The target is Gp1.3.

Target sequence: MKINAENFECLRESKLKRKVYEDLVKEATFVRVSPKSTVCVVTDHNSFEVIGTSSVYKVENFNDEIGRDTALSQALDSFIKFLAYSGELSDVLENI

Starting minibinder: MTEFEFLYNTNPDIRRRIDAIAEAIESGEDANRLIAPLLDFPTDSEFQDGLVEFYQRVAREARQ

Backbone model:
């Protein structure tokens, strides 16, 4: 799924996540895997993948937009941590 | 006071880690592995943005 960054709170509220998404993420894919749960797969330009998830305790609290935003935010947190351990995060930090 | 400044001033472990990052940048050493553990702290986008601004400032000053 192509996403519009302005529709995601995590991309509006975090300069770091926005920069990582814009420069390093090739695709973000969303799947509703149950009545309460959303999965986001973030793929970079080298086919590396990270996964984020979102779940609600009560089904009546489920919201499609919040579920996708939370799942994307988790996936990007994981990707940023990977970038740090692989030696790639400092270049991103310098160019925000 | 920003969240970054608050945590720096009130959490000795965060302060020690941030000081080590600054020292690595000033010495021309790789800071990536020092940054990674800070990403495990229960922090939010305000802390992360503060870390970005801190990194950029120290890196800029080290070039002078």
């Amino acid at each position: 799924m192509k996403i519009n960054a302005e529709n995601f709170e995590c991309l509006r509220e975090s300069k770091l996540k926005r920069k990582v998404y814009e420069d390093l993420v090739k695709e973000a894919t969303f799947v509703r895997v149950s009545p309460k749960s959303t999965v986001c797969v973030v793929t970079d330009h080298n086919s590396f993948e990270v996964i984020g998830t979102s779940s609600v305790y009560k089904v009546e609290n489920f919201n499609d937009e919040i579920g996708r935003d939370t799942a994307l935010s988790q996936a990007l947190d994981s990707f940023i941590k990977f970038l740090a351990y692989s030696g790639e995060l400092s270049d991103v930090l310098e160019n925000i | 006071m920003t969240e970054f400044e608050f945590l720096y001033n009130t959490n000795p472990d965060i302060r020690r880690r941030i000081d080590a990052i600054a020292e690595a940048i000033e010495s021309g050493e790789d800071a990536n592995r020092l940054i990674a553990p800070l990403l495990d702290f229960p922090t939010d986008s305000e802390f992360q943005d503060g870390l970005v601004e801190f990194y950029q400032r120290v890196a800029r000053e080290a070039r002078q």

Every structure and every effect on binding described here comes from computation, not from an experiment.

## Mutant 1: N32→K + Y55→S

The complex with N32→K + Y55→S is predicted to be far looser than with the starting design, which remains the parent sequence. On binder helix 3, N32 lies against target A84 and G87 and hydrogen-bonds to the backbone of G87, L89 and S90, plus the S90 side chain. On helix 4, Y55 covers target S90, L93 and E94. The mutant cannot be placed reliably, and the paired changes leave open which does the damage.

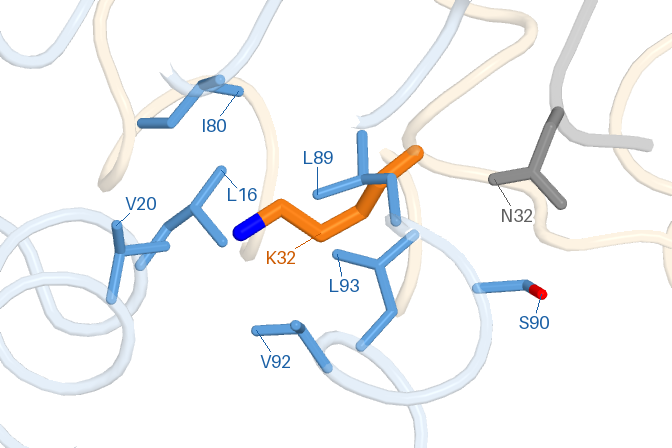
N32→K laid onto the earlier design's pose near target I80, L89, S90 and L93, with the old side chain gray, the new one orange and target residues blue. These views use one predicted model apiece and draw its polar contacts as dashes; the discussion ignores those that don't recur across predictions.

## Mutant 2: E26→R + R33→L

Predicted binding with E26→R + R33→L improves, and this becomes the parent sequence. Binder position 26, on helix 2, makes no lasting contact as either residue. On helix 3, R33 only grazes target A84 and Y85, whereas L33 settles against Y85. Leucine against an aromatic ring is a plausible source of the gain, but neither change is tested alone.

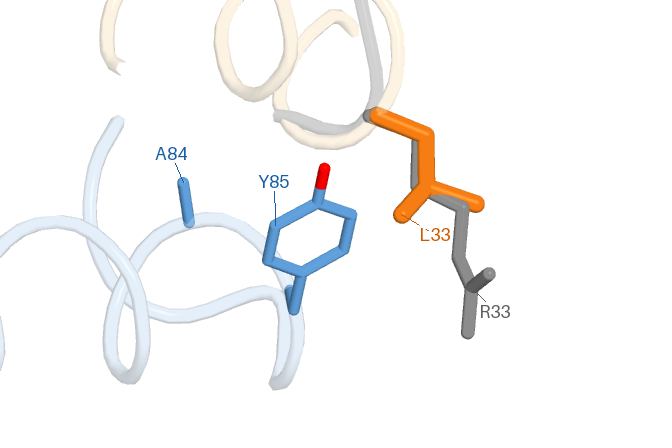
R33→L beside target A84 and Y85.

## Mutant 3: Y55→S

On this prediction, Y55→S would make binding much weaker. In the parent sequence, the tyrosine spreads over target S90, L93 and E94 and hydrogen-bonds to E94. With serine, no trustworthy bound arrangement emerges. Serine keeps a hydroxyl but has neither the reach nor the broad surface of the ring, which probably explains the loss.

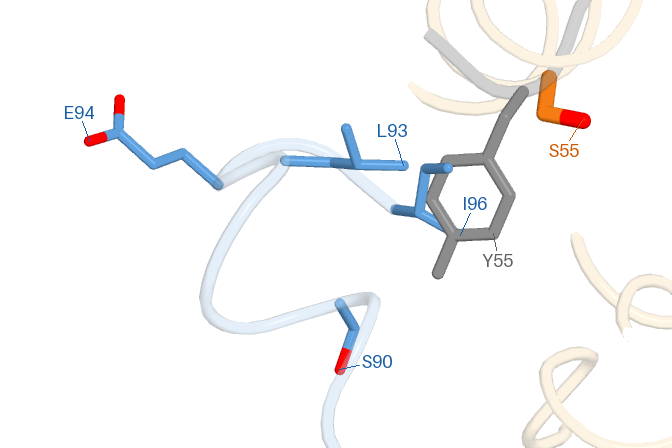
Y55→S with target S90, L93, E94 and I96.

## Mutant 4: N32→E

The N32→E mutant, modelled with the target, appears to be a far weaker binder, and its placement is uncertain. Asparagine's amide can both donate and accept hydrogen bonds along target G87, L89 and S90. Glutamate is longer, cannot donate, and would bring a negative charge close to backbone carbonyls, so it is presumably a poor match.

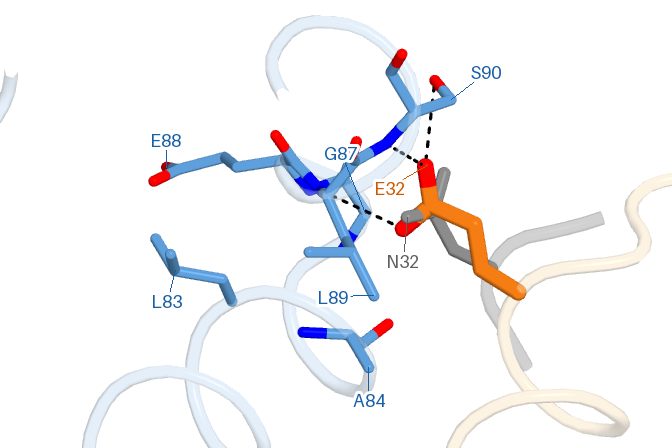
N32→E with target L83, A84 and G87 through S90.

## Mutant 5: Y55→K

Built into the parent sequence, Y55→K is predicted to loosen binding greatly. No dependable complex is available to show what replaces the tyrosine's contacts with target S90, L93 and E94. Lysine could in principle pair with E94, but a flexible charged chain seems no substitute for a flat ring on this helical surface.

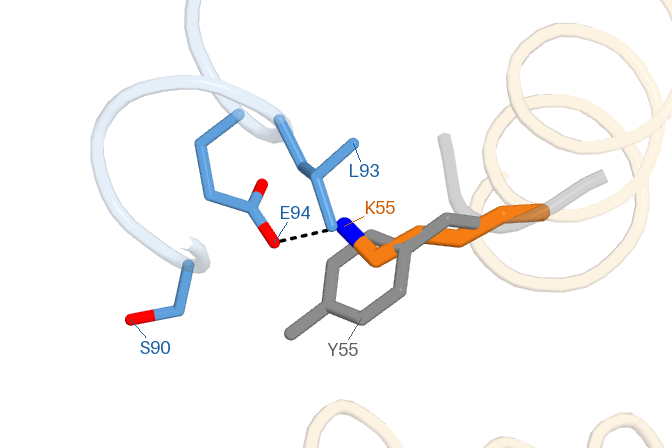
Y55→K with target S90, L93 and E94.

## Mutant 6: D49→N

In the D49→N mutant, computed recognition of the target is improved, and the change joins the parent sequence. On binder helix 4, D49 rests against target K15 and hydrogen-bonds to its backbone. N49 keeps both contacts and adds a bond to the backbone of target E13, probably because the amide supplies a donor that aspartate lacks.

Nearby, binder S45 gains contact with target E13, and binder Q48 bonds to target S14. The gain comes despite losing binder V52's contact with target L16 and binder Y55's hydrogen bond to target E94, suggesting that this tyrosine bond is dispensable.

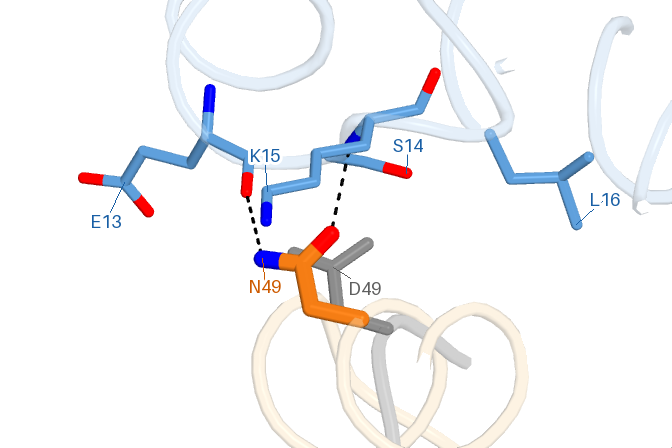
D49→N alongside target E13, S14, K15 and L16.

## Mutant 7: N32→Q

With N32→Q, the modelled complex is likely much looser than with the parent sequence. Glutamine still bonds to the backbone of target L89 and S90, and even broadens the packing. However, it trades the backbone bond to target G87 for one to E88 and loses the bond to the S90 side chain. One extra methylene apparently puts the amide out of register.

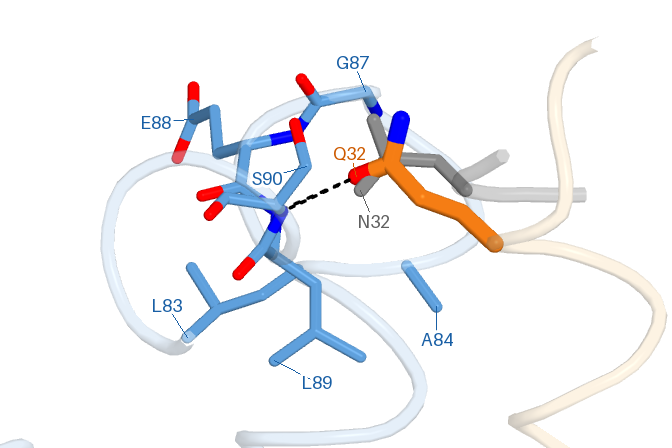
N32→Q with target A84 and G87 through S90.

## Mutant 8: D40→L

Binding with D40→L is predicted to worsen. D40, on binder helix 3, forms a salt bridge with target K81, which leucine replaces with packing against target D77, I80 and K81. Contacts shift along the helix: binder I35 gains target L93, for example, while binder N32 loses its bond to target G87. The added nonpolar contact seems not to repay the lost charge pair.

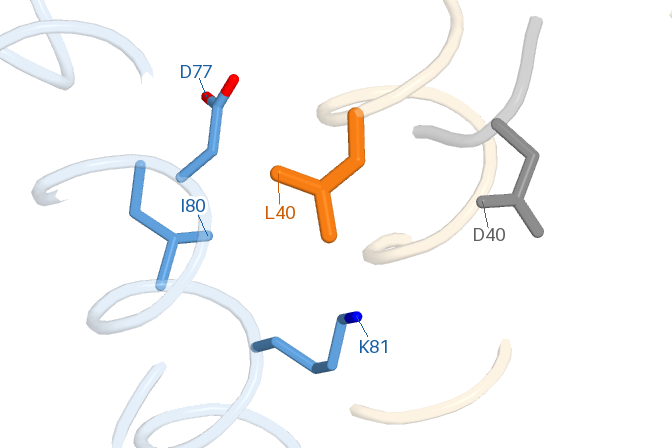
D40→L near target D77, I80 and K81, with the old binder laid onto the new pose.

## Mutant 9: P37→D

By this calculation, P37→D would make binding stronger, so it is carried into the parent sequence. Neither residue at this helix 3 position makes steady contact with the target, and binder L39 loses its packing against target I80, so the contacts do not explain the gain. Removing a helical proline or adding negative charge near target K81 might help, but both ideas are conjecture.

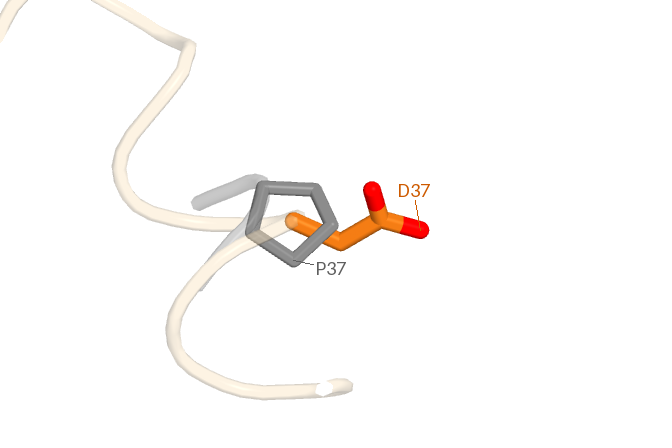
P37→D, with no target residue close enough to draw.

## Mutant 10: E53→S

Modelled in the complex, the E53→S mutant seems to bind about as well as the parent sequence, and the change is not kept. E53, on binder helix 4, only brushes target K15 by this stage, although the two form a salt bridge in the starting design. Serine gives up that marginal contact at little apparent cost.

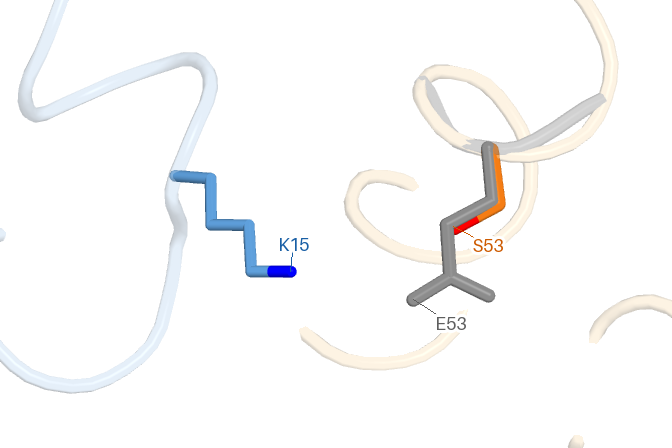
E53→S near target K15.

## Mutant 11: I35→W

Introducing I35→W is expected to loosen binding sharply. I35, on binder helix 3, sits just at the edge of target L89 and L93. Tryptophan presses against both and hydrogen-bonds to target S90, but binder N32 loses its own bond to the S90 side chain. The bulky indole may be gaining its contacts at the expense of a more valuable one.

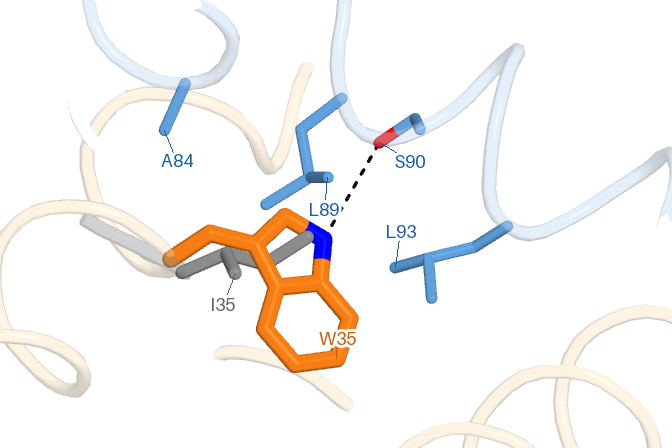
I35→W with target A84, L89, S90 and L93.

## Mutant 12: N49→G

With N49→G, predicted recognition is poorer than in the parent sequence. Glycine has no side chain to reach the backbone of target E13 and K15. Its neighbours suffer too: binder S45 leaves target E13 and S14, and binder Q48 loses its bond to S14. The asparagine seems to organize this patch, and glycine may also make the helix less stable.

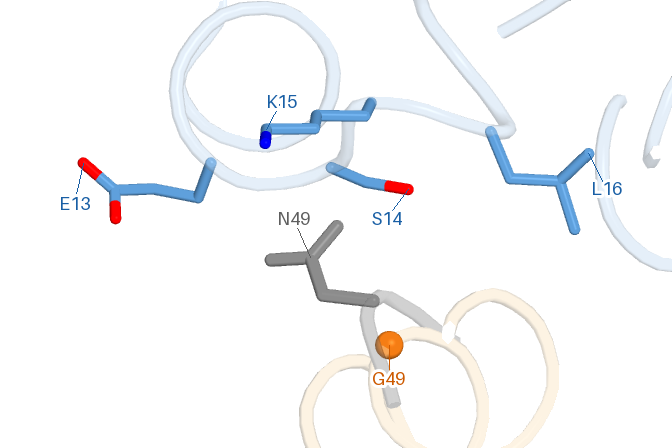
N49→G alongside target E13 through L16.

## Mutant 13: D40→K + Y55→M

The complex bearing D40→K + Y55→M is computed to be far looser, with no reliable binding geometry. Lysine would face target K81 with a like charge where aspartate makes a salt bridge, and methionine lacks the ring that covers target S90, L93 and E94. Either could hurt, and their shares cannot be separated.

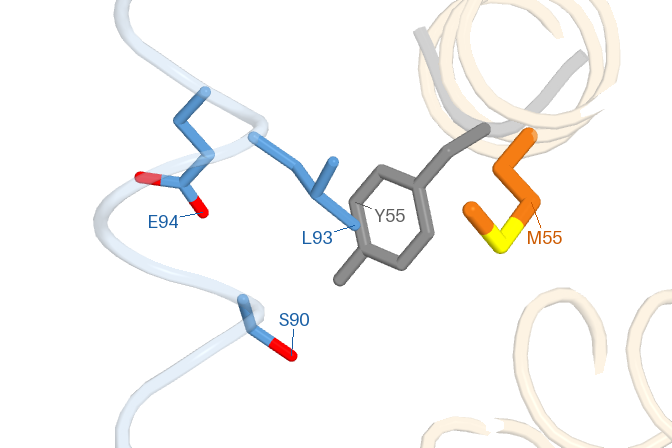
Y55→M with target S90, L93 and E94.

## Mutant 14: A36→L + D40→E

Modelled binding with A36→L + D40→E worsens. On binder helix 3, A36 touches target Y85, while leucine reaches K81 and A84 as well. E40 preserves the salt bridge to target K81. However, binder N32 loses its bond to target G87, and binder Q48 loses those to target S14 and D77. The larger pair may nudge the binder off its polar contacts, though neither change is isolated.

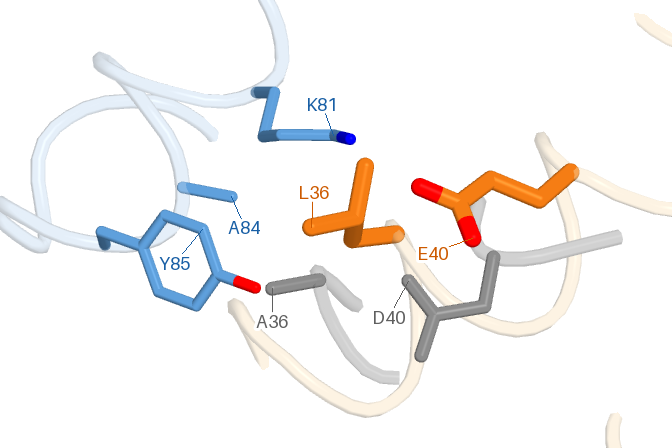
A36→L + D40→E with target K81, A84 and Y85.

## Mutant 15: Q48→H

The prediction is that Q48→H would make binding weaker. Q48, on binder helix 4, bridges target S14 and D77 with hydrogen bonds while lying against target K17. Histidine only skims S14 and D77. Its shorter, stiffer side chain probably cannot span both partners as glutamine does.

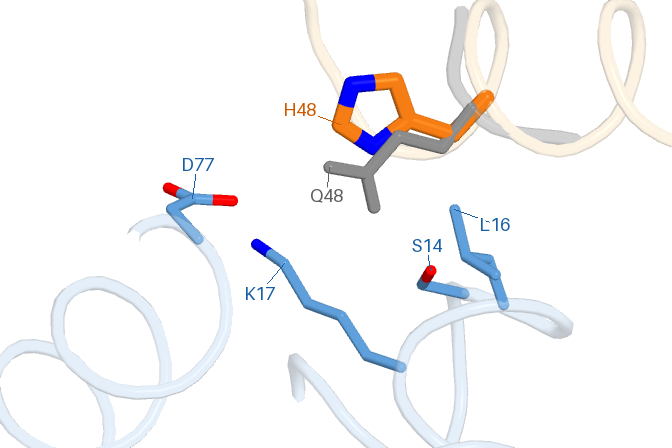
Q48→H with target S14, L16, K17 and D77.

## Mutant 16: L39→Q + D40→S

The L39→Q + D40→S mutant looks like a much weaker binder in the model. Position 39, on binder helix 3, makes only glancing contacts around target I80 and K81 as either residue, while S40 abandons the salt bridge to K81. That loss fits the D40→L result, but a polar glutamine near target L16 and I80 could contribute too.

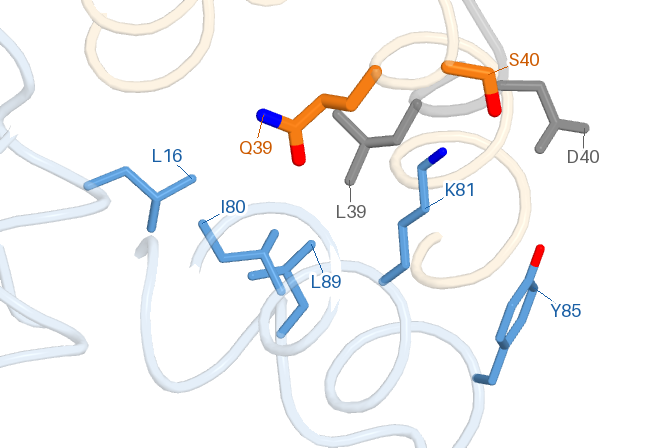
L39→Q + D40→S with target L16, I80, K81, Y85 and L89.

## Mutant 17: N32→T

Placed in the parent sequence, N32→T is predicted to loosen binding severely. Threonine lies against target L89 and S90 but makes none of asparagine's hydrogen bonds. Binder A36 also parts from target Y85, and binder Q48 loses its bond to target D77. Being small and polar is evidently insufficient, and the site seems to need an amide at a particular distance.

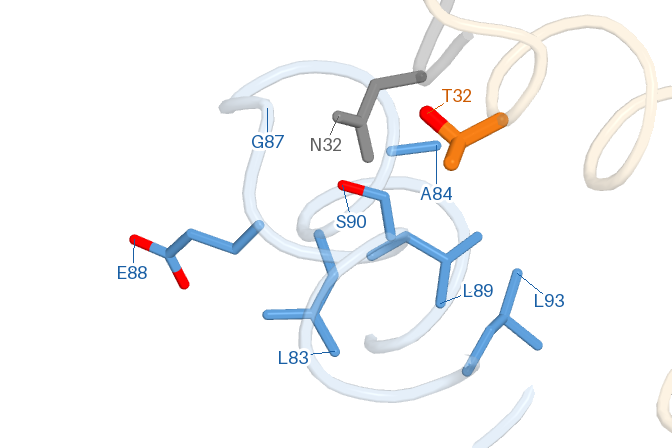
N32→T with target A84, G87, L89 and S90.

## Mutant 18: Q48→R

In the Q48→R mutant, computed recognition is far poorer than in the parent sequence. Arginine forms a salt bridge with target D77, but gives up glutamine's bond to target S14 and brings positive charge close to target K17. With both charges present on this part of the target, a neutral amide appears to fit better.

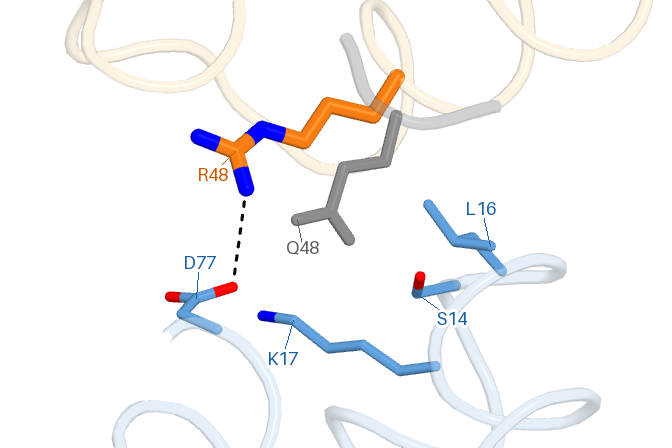
Q48→R with target S14, L16, K17 and D77.

## What the predictions favor

The best design carries E26→R + R33→L + P37→D + D49→N. It is predicted to bind far better than the starting design, and its interface is modelled with confidence.

Final sequence: MTEFEFLYNTNPDIRRRIDAIAEAIRSGEDANLLIADLLDFPTDSEFQNGLVEFYQRVAREARQ

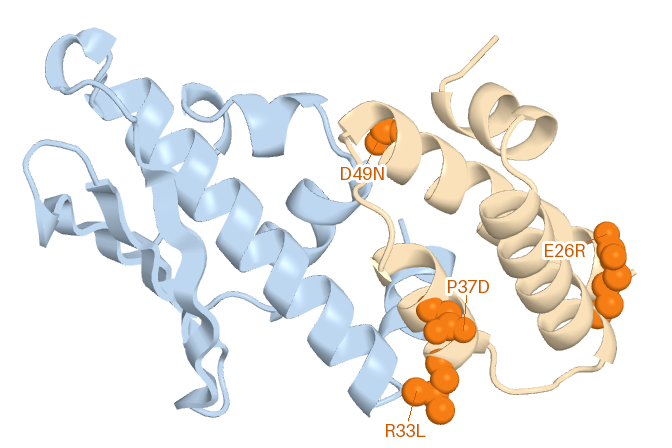
The whole final complex, with the target pale blue, the binder pale orange and side chains that differ from the start as orange spheres.

On binder helix 3, the predictions strongly favor asparagine at 32, bonding to target G87, L89 and S90. Glutamate, glutamine and threonine all fall far short. They also favor aspartate at 40, opposite target K81. Binder L33 and A36 cover target Y85, although the evidence for both comes from paired changes. Aspartate is preferred to proline at binder position 37 despite making no steady contact.

On helix 4, they favor tyrosine at 55 over serine or lysine, probably for its broad contact with target S90, L93 and E94. Neutral amides suit binder positions 48 and 49, with glutamine bridging target S14 and D77 and asparagine bonding to the backbone of target E13 and K15. Binder S45, V52 and Q56 also make contacts but are untested, and position 53 tolerates serine.

The predictions argue against removing the binder's ring at 55 or its acid at 40, putting positive charge at 48, or adding bulk around 35 and 36. On this target, extra packing repeatedly fails to improve predicted binding when existing hydrogen bonds are lost along the way.